Antibody mutations against a Lactobacillus crispatus helix-turn-helix protein

The target is a helix-turn-helix domain-containing protein from Lactobacillus crispatus. The site spans several helices and adjoining loops, with a mixture of charged, polar and hydrophobic side chains.

Target sequence: MTIGQALRKIRQNLDLTQKEMAANIVTRPFYAKVEAGKSRISADKLAAILFEHDVDITYFYQLLRATYTSKQKKIESDLNNKMEQAFNVGKIDEIESCYQEILSQSHSKILKLRAMISVAYLKNKLNQIDPKIKKDLFPGFKIEVQH

Starting antibody Fv: VH: QVQLPESGPRLVKPSETLSLTCSVSGESISNKKYYWTWIRQHPGKGLEWIGNINYRGKAHYSPSLKTRLTISIDTSKNQFYLRLNSATAADTAVYYCARLLNYVFPSDHGYYNMNVWGQGTTVTVSS VL: DIVMTQSPLSLPVTPGEPASISCRSSQSLGEGEVNLDFDWYLQKPGQSPQLLIYLVSNRASGVPDRFSGSGSGTYFTLKISRVEAEDVGVYYCMQKFQKPYTFGQGTKVEIK

Predicted starting complex, target first:
Amino acid sequence: MTIGQALRKIRQNLDLTQKEMAANIVTRPFYAKVEAGKSRISADKLAAILFEHDVDITYFYQLLRATYTSKQKKIESDLNNKMEQAFNVGKIDEIESCYQEILSQSHSKILKLRAMISVAYLKNKLNQIDPKIKKDLFPGFKIEVQH
Amino acid sequence: QVQLPESGPRLVKPSETLSLTCSVSGESISNKKYYWTWIRQHPGKGLEWIGNINYRGKAHYSPSLKTRLTISIDTSKNQFYLRLNSATAADTAVYYCARLLNYVFPSDHGYYNMNVWGQGTTVTVSS
Amino acid sequence: DIVMTQSPLSLPVTPGEPASISCRSSQSLGEGEVNLDFDWYLQKPGQSPQLLIYLVSNRASGVPDRFSGSGSGTYFTLKISRVEAEDVGVYYCMQKFQKPYTFGQGTKVEIK
């Protein structure tokens, strides 16, 4: 969603009029233009509106991800999440599948190498990976064994 | 803790009005974080959202029932209501009231259950 | 209206084994996002429905960690890593992305 669309969704879920949502932080006509995507809103005014109505900031910004996240970054985030879920369950065949998808679809060298280490760990092959590569890519990395 | 018992007639004749009350105990119904919700379950079938109402009395209805349906709230009695006009046999179901969190608000999972359901009441529409 | 389609509708399970339930929405609930307006409920025999997973992947209070949810867009999955006898009942997905809110048909989980 755009910011205007997300504000409209929040306002409707709160069952508020545009005037009530604006709460004298901005004028109702200006707020209506923001919802319609015809005007931009400053970060300060946006924050004031969200806090005035006790809106969960994390929930609001999650509505924005599709519009304000690049396609490549969305693909990489989705693949990383899929890999982490497969790793936590310990399904080697699923992690290998995720690794092949990452190799084919991602431009991130870091994600490719993290996936390689995750596969090697579950296959009990972690000691075969160059220690410099592990240190450079996973500062503070914690490997969790699942059964 | 929070309880939502449903009450009302269990037998309704065709063409008459189906009327139910949800009595909220253990907290105030005047809480902006929640939708006060009606859900029904037909015999041997799944769940159907009927509609909801907020603490200010703003109601929303399933489009399939909207022309026959009224949901209302009385904050002084800590109750909300379902009224379904022109009942037919197709309205025979278990009716639940529920308190459902509006995800616009930050959730507090520890002290209060996010969602609380009544025990359900069976309403039969039959001549 | 957003139609929610569950698969399978009946799921006989052996205790200790994994189980998986899928739910497909007739339109996207959001692309590349977590915490979408999508929930899982469990209705145990003779009981009212209870919230199991909210916003795709968050376990409700008191829900064991053997339950996990995932998904995005139009496809969502509930997984049980090791089924226990207390897990029997009917599982429902629910979207709250737009009104009217809609449930899947339900998946009846039974012990073999």

All structures and binding changes here are computational predictions, and none has been checked by measurement. Antibody residues carry H: for the heavy chain or L: for the light chain, and target residues have no prefix. Numbering is sequential along each chain. The starting Fv is the first lead.

1. The first mutant is H:F105Y/L:V34S. H:F105, in CDR-H3, rests against L14 and D54, while L:V34, in CDR-L1, touches Q62. Predicted affinity is essentially unchanged, so the starting Fv stays. Tyrosine keeps both contacts, suggesting room for its hydroxyl, and serine only grazes Q62, L63 and A66.

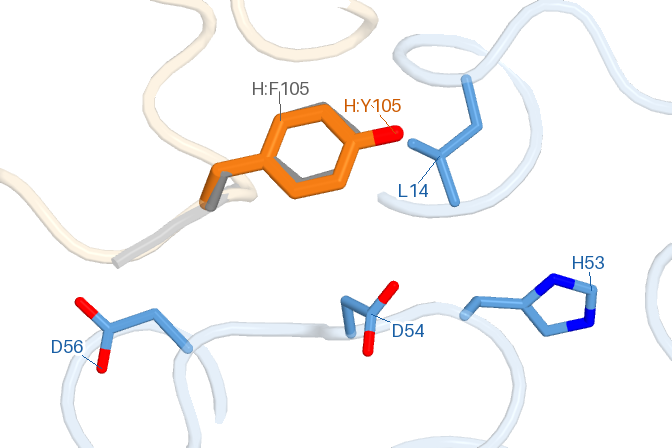
H:F105Y is shown with the old side chain in gray, the new one in orange, and target residues L14, H53, D54 and D56 in blue. In every panel, a dashed line is a polar contact in that particular model; some don't hold up in repeat predictions, and the text doesn't count them.

2. H:F105H/L:F97V changes the same ring together with L:F97 of CDR-L3, which contacts M1 and hydrogen-bonds to K9 through its backbone. This mutant is predicted to bind far worse and is dropped. No reliable pose emerges. Losing hydrophobic surface at both positions is a plausible cause, but the two effects cannot be separated.

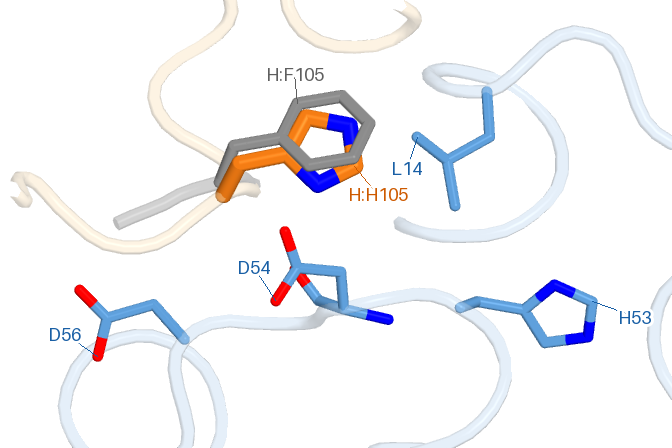
H:F105H appears beside target residues L14, H53, D54 and D56.

3. H:K58Y/L:E33L replaces a CDR-H2 lysine lying against D15 and a CDR-L1 glutamate with no steady partner. Predicted binding stays level, and neither mutation is kept. Tyrosine still touches D15, and leucine reaches R65, T69, K74 and S77. Added contact need not bring a predicted gain.

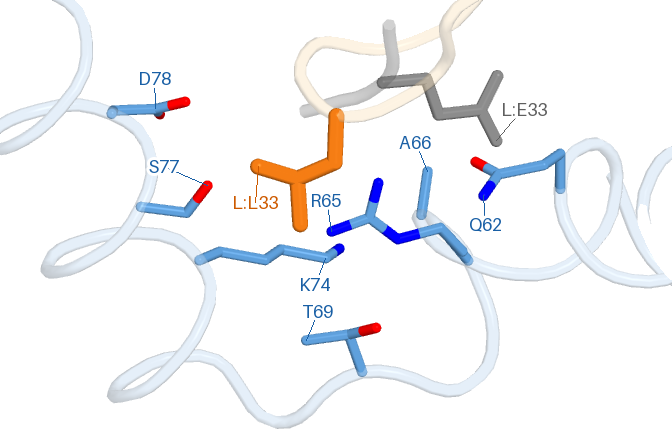
L:E33L is drawn with target residues including R65, T69, K74 and S77.

4. Next comes H:R56K/H:P106N. H:R56, in CDR-H2, forms a salt bridge with E20 and a hydrogen bond to the D15 backbone, while H:P106, in CDR-H3, sits against D56. The mutant is predicted to bind about as well as the current lead, which stays. Lysine makes no lasting contact and asparagine only brushes D56, so the original interactions may contribute little overall.

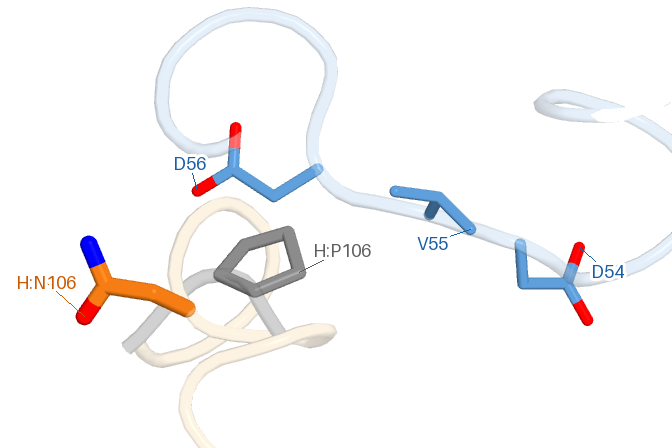
H:P106N is shown near target residues D54, V55 and D56.

5. H:H60N/L:F97W alters a CDR-H2 histidine that hydrogen-bonds to D15 and the phenylalanine beside M1 and K9. Predicted affinity rises, and this mutant becomes the current lead. Tryptophan keeps the backbone bond to K9 and packs against M1, K9 and L63, whereas asparagine scarcely reaches D15. Elsewhere, L:E31 gains contact with M1, H:N102 moves its hydrogen bond from the backbone of N13 to the side chain, and L:D37 loses its salt bridge with K9. The broader indole ring probably drives the gain, although it is not tested alone.

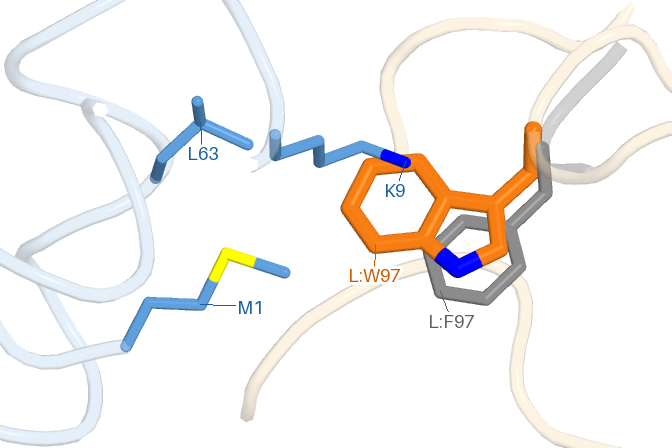
L:F97W is shown with target residues M1, K9 and L63, with the old binder laid onto the new pose.

6. H:Y35G/H:N60Y replaces a CDR-H1 tyrosine bonded to the N13 backbone and the new asparagine just reaching D15. The pair is predicted to impair binding severely and is discarded. The complex cannot be modelled with confidence, so any explanation is tentative: glycine may leave a cavity, or the added tyrosine may crowd D15.

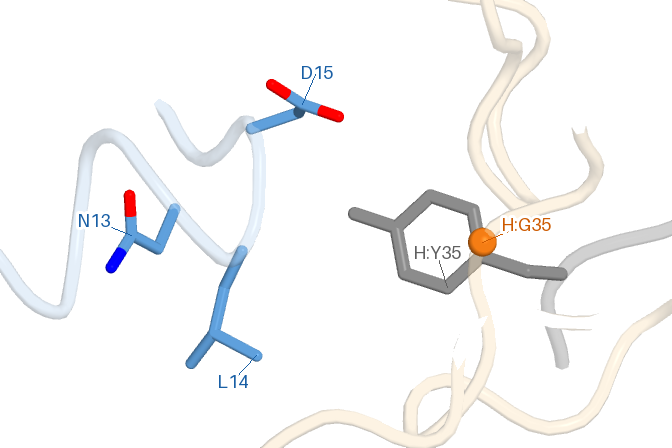
H:Y35G appears with target residues N13, L14 and D15.

7. H:Y35F/H:V104A removes the hydroxyl that bonds to N13 and shortens a CDR-H3 valine. That valine nestles among I10, N13, L14 and V55 and shares a backbone hydrogen bond with D56. Predicted affinity falls, so the current lead stands. The pose shifts, with phenylalanine resting on N13 and alanine keeping the valine's contacts except V55. The missing hydrogen bond, looser packing, or both could account for the loss.

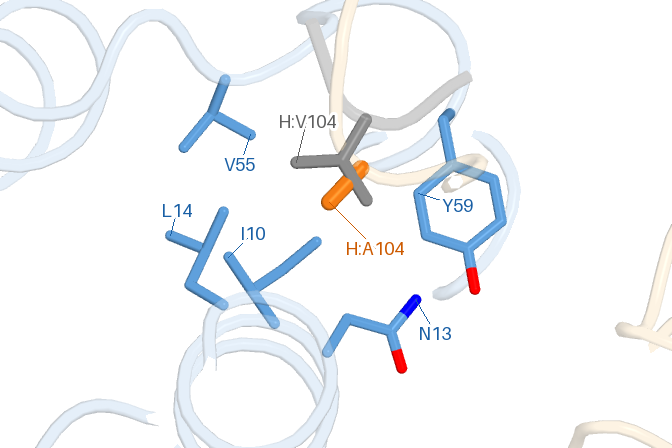
H:V104A is drawn among target residues I10, N13, L14, V55 and Y59.

8. H:Y103M/L:K99A changes a CDR-H3 tyrosine lying against Y59 and a CDR-L3 lysine that forms a salt bridge with D15 in the current lead. The mutant is predicted to bind worse and is set aside. Methionine only skims D56 and Y59, and alanine has no steady partner. H:K58 picks up a salt bridge with D15, apparently too little to offset the lost ring packing and original charge pair.

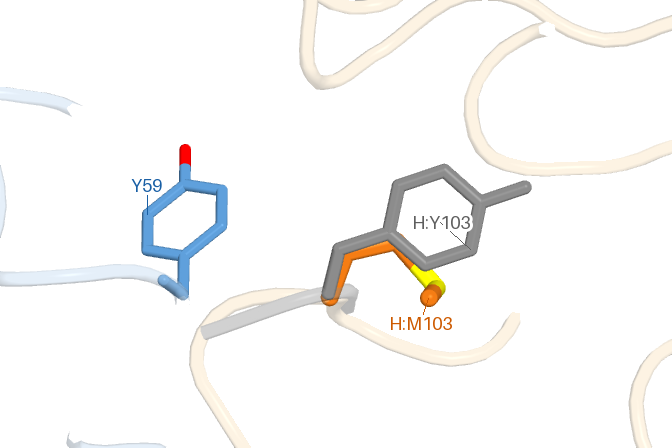
H:Y103M is shown beside target residue Y59.

9. H:Y103F/L:D37P alters two neighbours of Y59: the tyrosine packed against it and a CDR-L1 aspartate that both touches it and hydrogen-bonds to it. Together they are predicted to impair binding, and neither is kept. Phenylalanine preserves the ring contact, but proline loses hold of the target. Proline is the likelier cause, since it removes a hydrogen bond and restricts the backbone, though the tyrosine hydroxyl may also matter.

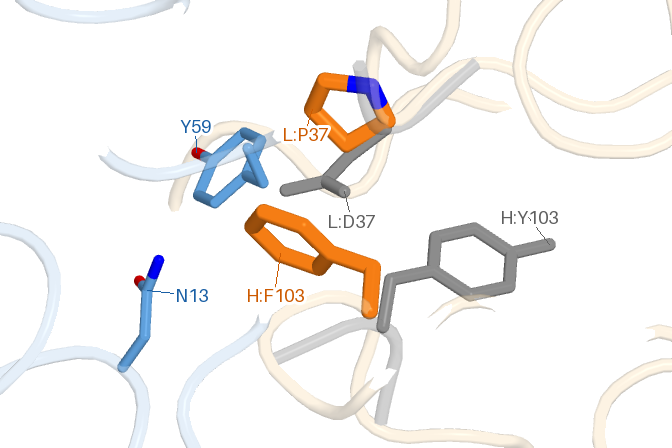
H:Y103F/L:D37P is shown with target residue Y59, with the old binder laid onto the new pose.

10. H:Y35L/H:V104H returns to the tyrosine bonded to N13 and the valine among I10, N13, L14 and V55. Predicted affinity falls, leaving the current lead in place. Leucine makes no steady contact. Histidine keeps the backbone bond to D56 and most of the packing, but touches Y59 instead of V55. The lost N13 bond may again be costly, and a polar ring may suit this largely hydrophobic spot less well than valine.

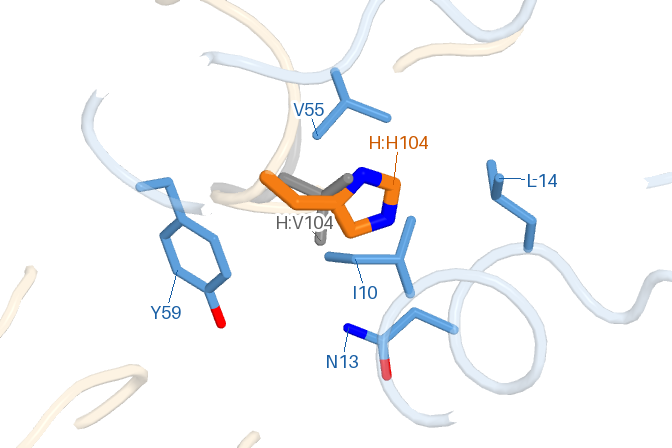
H:V104H appears among target residues I10, N13, L14, V55 and Y59.

11. H:K58N/L:E31F replaces the lysine against D15 and a CDR-L1 glutamate that touches M1 and hydrogen-bonds to its backbone. This mutant is predicted to bind worse and is not retained. Both new residues keep their packing partners, but phenylalanine cannot make the hydrogen bond. That loss may contribute, as may removing a positive charge beside D15, although mutant 3 loses the same charge with no net penalty.

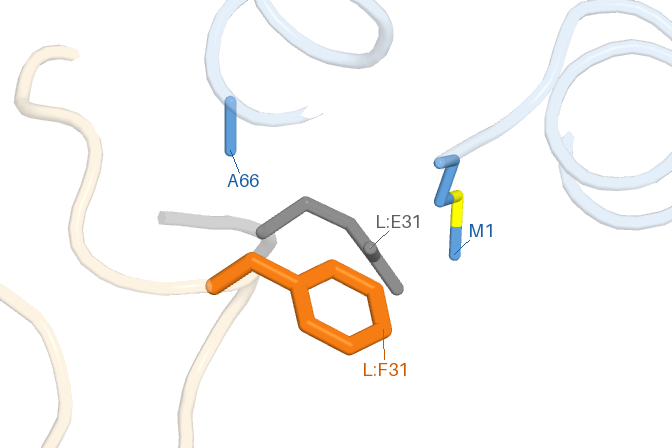
L:E31F is drawn with target residues M1 and A66, with the old binder laid onto the new pose.

12. H:Y103D/L:L36F changes the tyrosine on Y59 and a CDR-L1 leucine touching Y59, Q62 and L63. The combination is predicted to impair binding and is dropped. Phenylalanine keeps the leucine's partners, while aspartate hardly meets Y59. As in mutant 8, losing the aromatic ring is a likely cost. H:V104 also loses contact with V55, as it does in mutants 8 and 9.

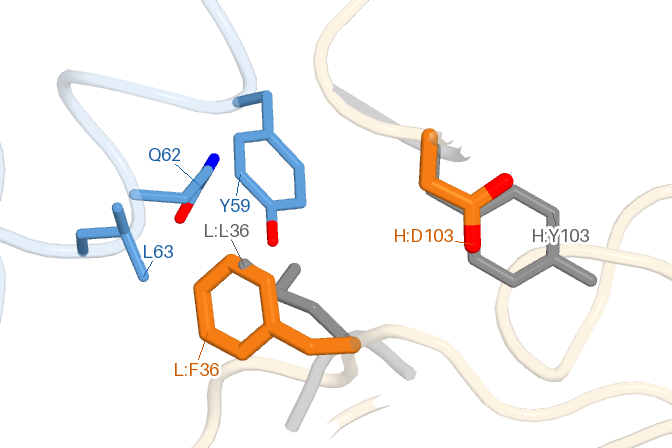
H:Y103D/L:L36F appears with target residues Y59, Q62 and L63.

13. L:D37P/L:K99H replaces the aspartate bonded to Y59 and the lysine paired with D15. Predicted affinity falls, and the current lead is unchanged. The pose shifts, and neither new residue holds a steady contact, although H:R56 gains a salt bridge with D15. Histidine is shorter than lysine and mostly uncharged at neutral pH, so it is probably a poor substitute, but proline could also explain the result.

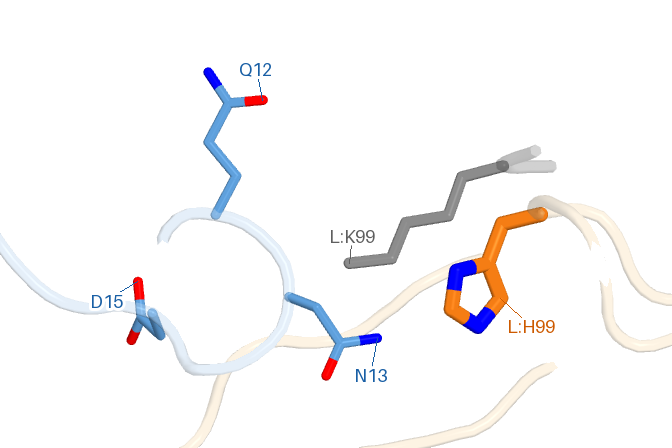
L:K99H is shown near target residues Q12, N13 and D15.

14. L:N35I/L:K99R changes a CDR-L1 asparagine, which has no steady contact in the current lead, and the same lysine paired with D15. The pair is predicted to improve binding, and the mutant becomes the current lead. Arginine keeps the salt bridge and adds a hydrogen bond to the N13 backbone. Isoleucine finds no steady partner, L:L55 gains contact with Y59, and L:E31 lets go of M1. Arginine's guanidinium group, which can engage several acceptors at once, is the likely source of the gain, though isoleucine may help indirectly.

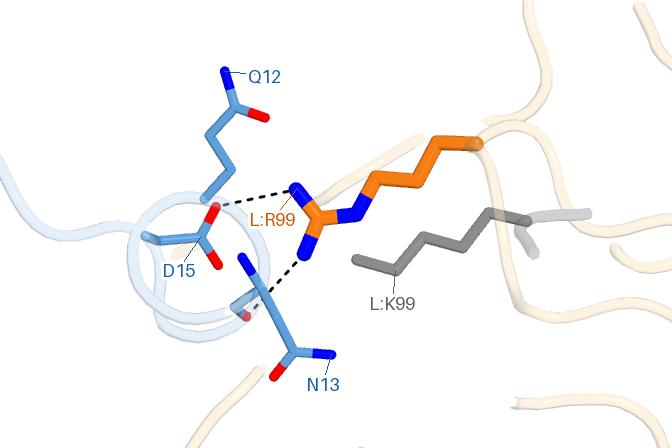
L:K99R is shown near target residues Q12, N13 and D15.

15. H:K32E/L:E33S replaces a CDR-H1 lysine that forms a salt bridge with D54 and a glutamate now resting on M1. The mutant is predicted to bind worse and is not kept. The new glutamate sits close to the negatively charged D54, while serine hydrogen-bonds to the Q62 backbone. Turning attraction into repulsion probably outweighs the added bond.

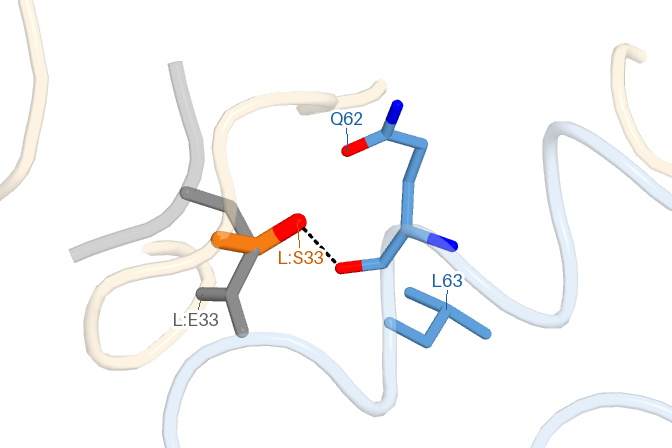
L:E33S is drawn with target residues Q62 and L63, with the old binder laid onto the new pose.

The best design is mutant 14, which carries H:H60N/L:N35I/L:F97W/L:K99R. It is predicted to bind far better than the starting Fv, and its interface is modelled with confidence.

Final sequence: VH: QVQLPESGPRLVKPSETLSLTCSVSGESISNKKYYWTWIRQHPGKGLEWIGNINYRGKANYSPSLKTRLTISIDTSKNQFYLRLNSATAADTAVYYCARLLNYVFPSDHGYYNMNVWGQGTTVTVSS VL: DIVMTQSPLSLPVTPGEPASISCRSSQSLGEGEVILDFDWYLQKPGQSPQLLIYLVSNRASGVPDRFSGSGSGTYFTLKISRVEAEDVGVYYCMQKWQRPYTFGQGTKVEIK

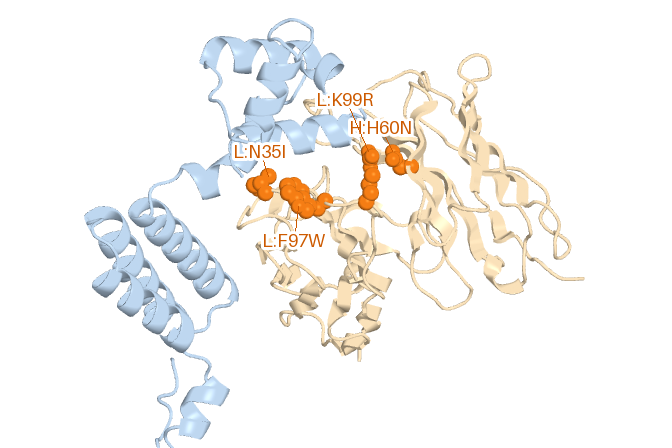
The final complex is shown with the target in pale blue, the binder in pale orange, and side chains that differ from the start as orange spheres.

Because the mutations come in pairs, the preferences at single positions are inferences. The predictions favor a compact hydrophobic side chain at H:V104, among I10, L14 and V55, flanked by aromatic rings: H:Y103 against Y59, and H:F105 or its tyrosine replacement against L14. They also favor the large ring of L:W97 across M1, K9 and L63. Around this packing, they favor hydrogen bonds from H:Y35 to N13 and from L:D37 to Y59, and positive charges facing the acidic loops, with L:R99 at D15 and H:K32 at D54.

H:R56, H:P106 and L:V34 appear more tolerant of change. The predictions argue against removing the interface's aromatic rings, making H:V104 smaller or polar, replacing L:D37 with proline, losing the charge of L:R99, or placing an acidic side chain opposite D54.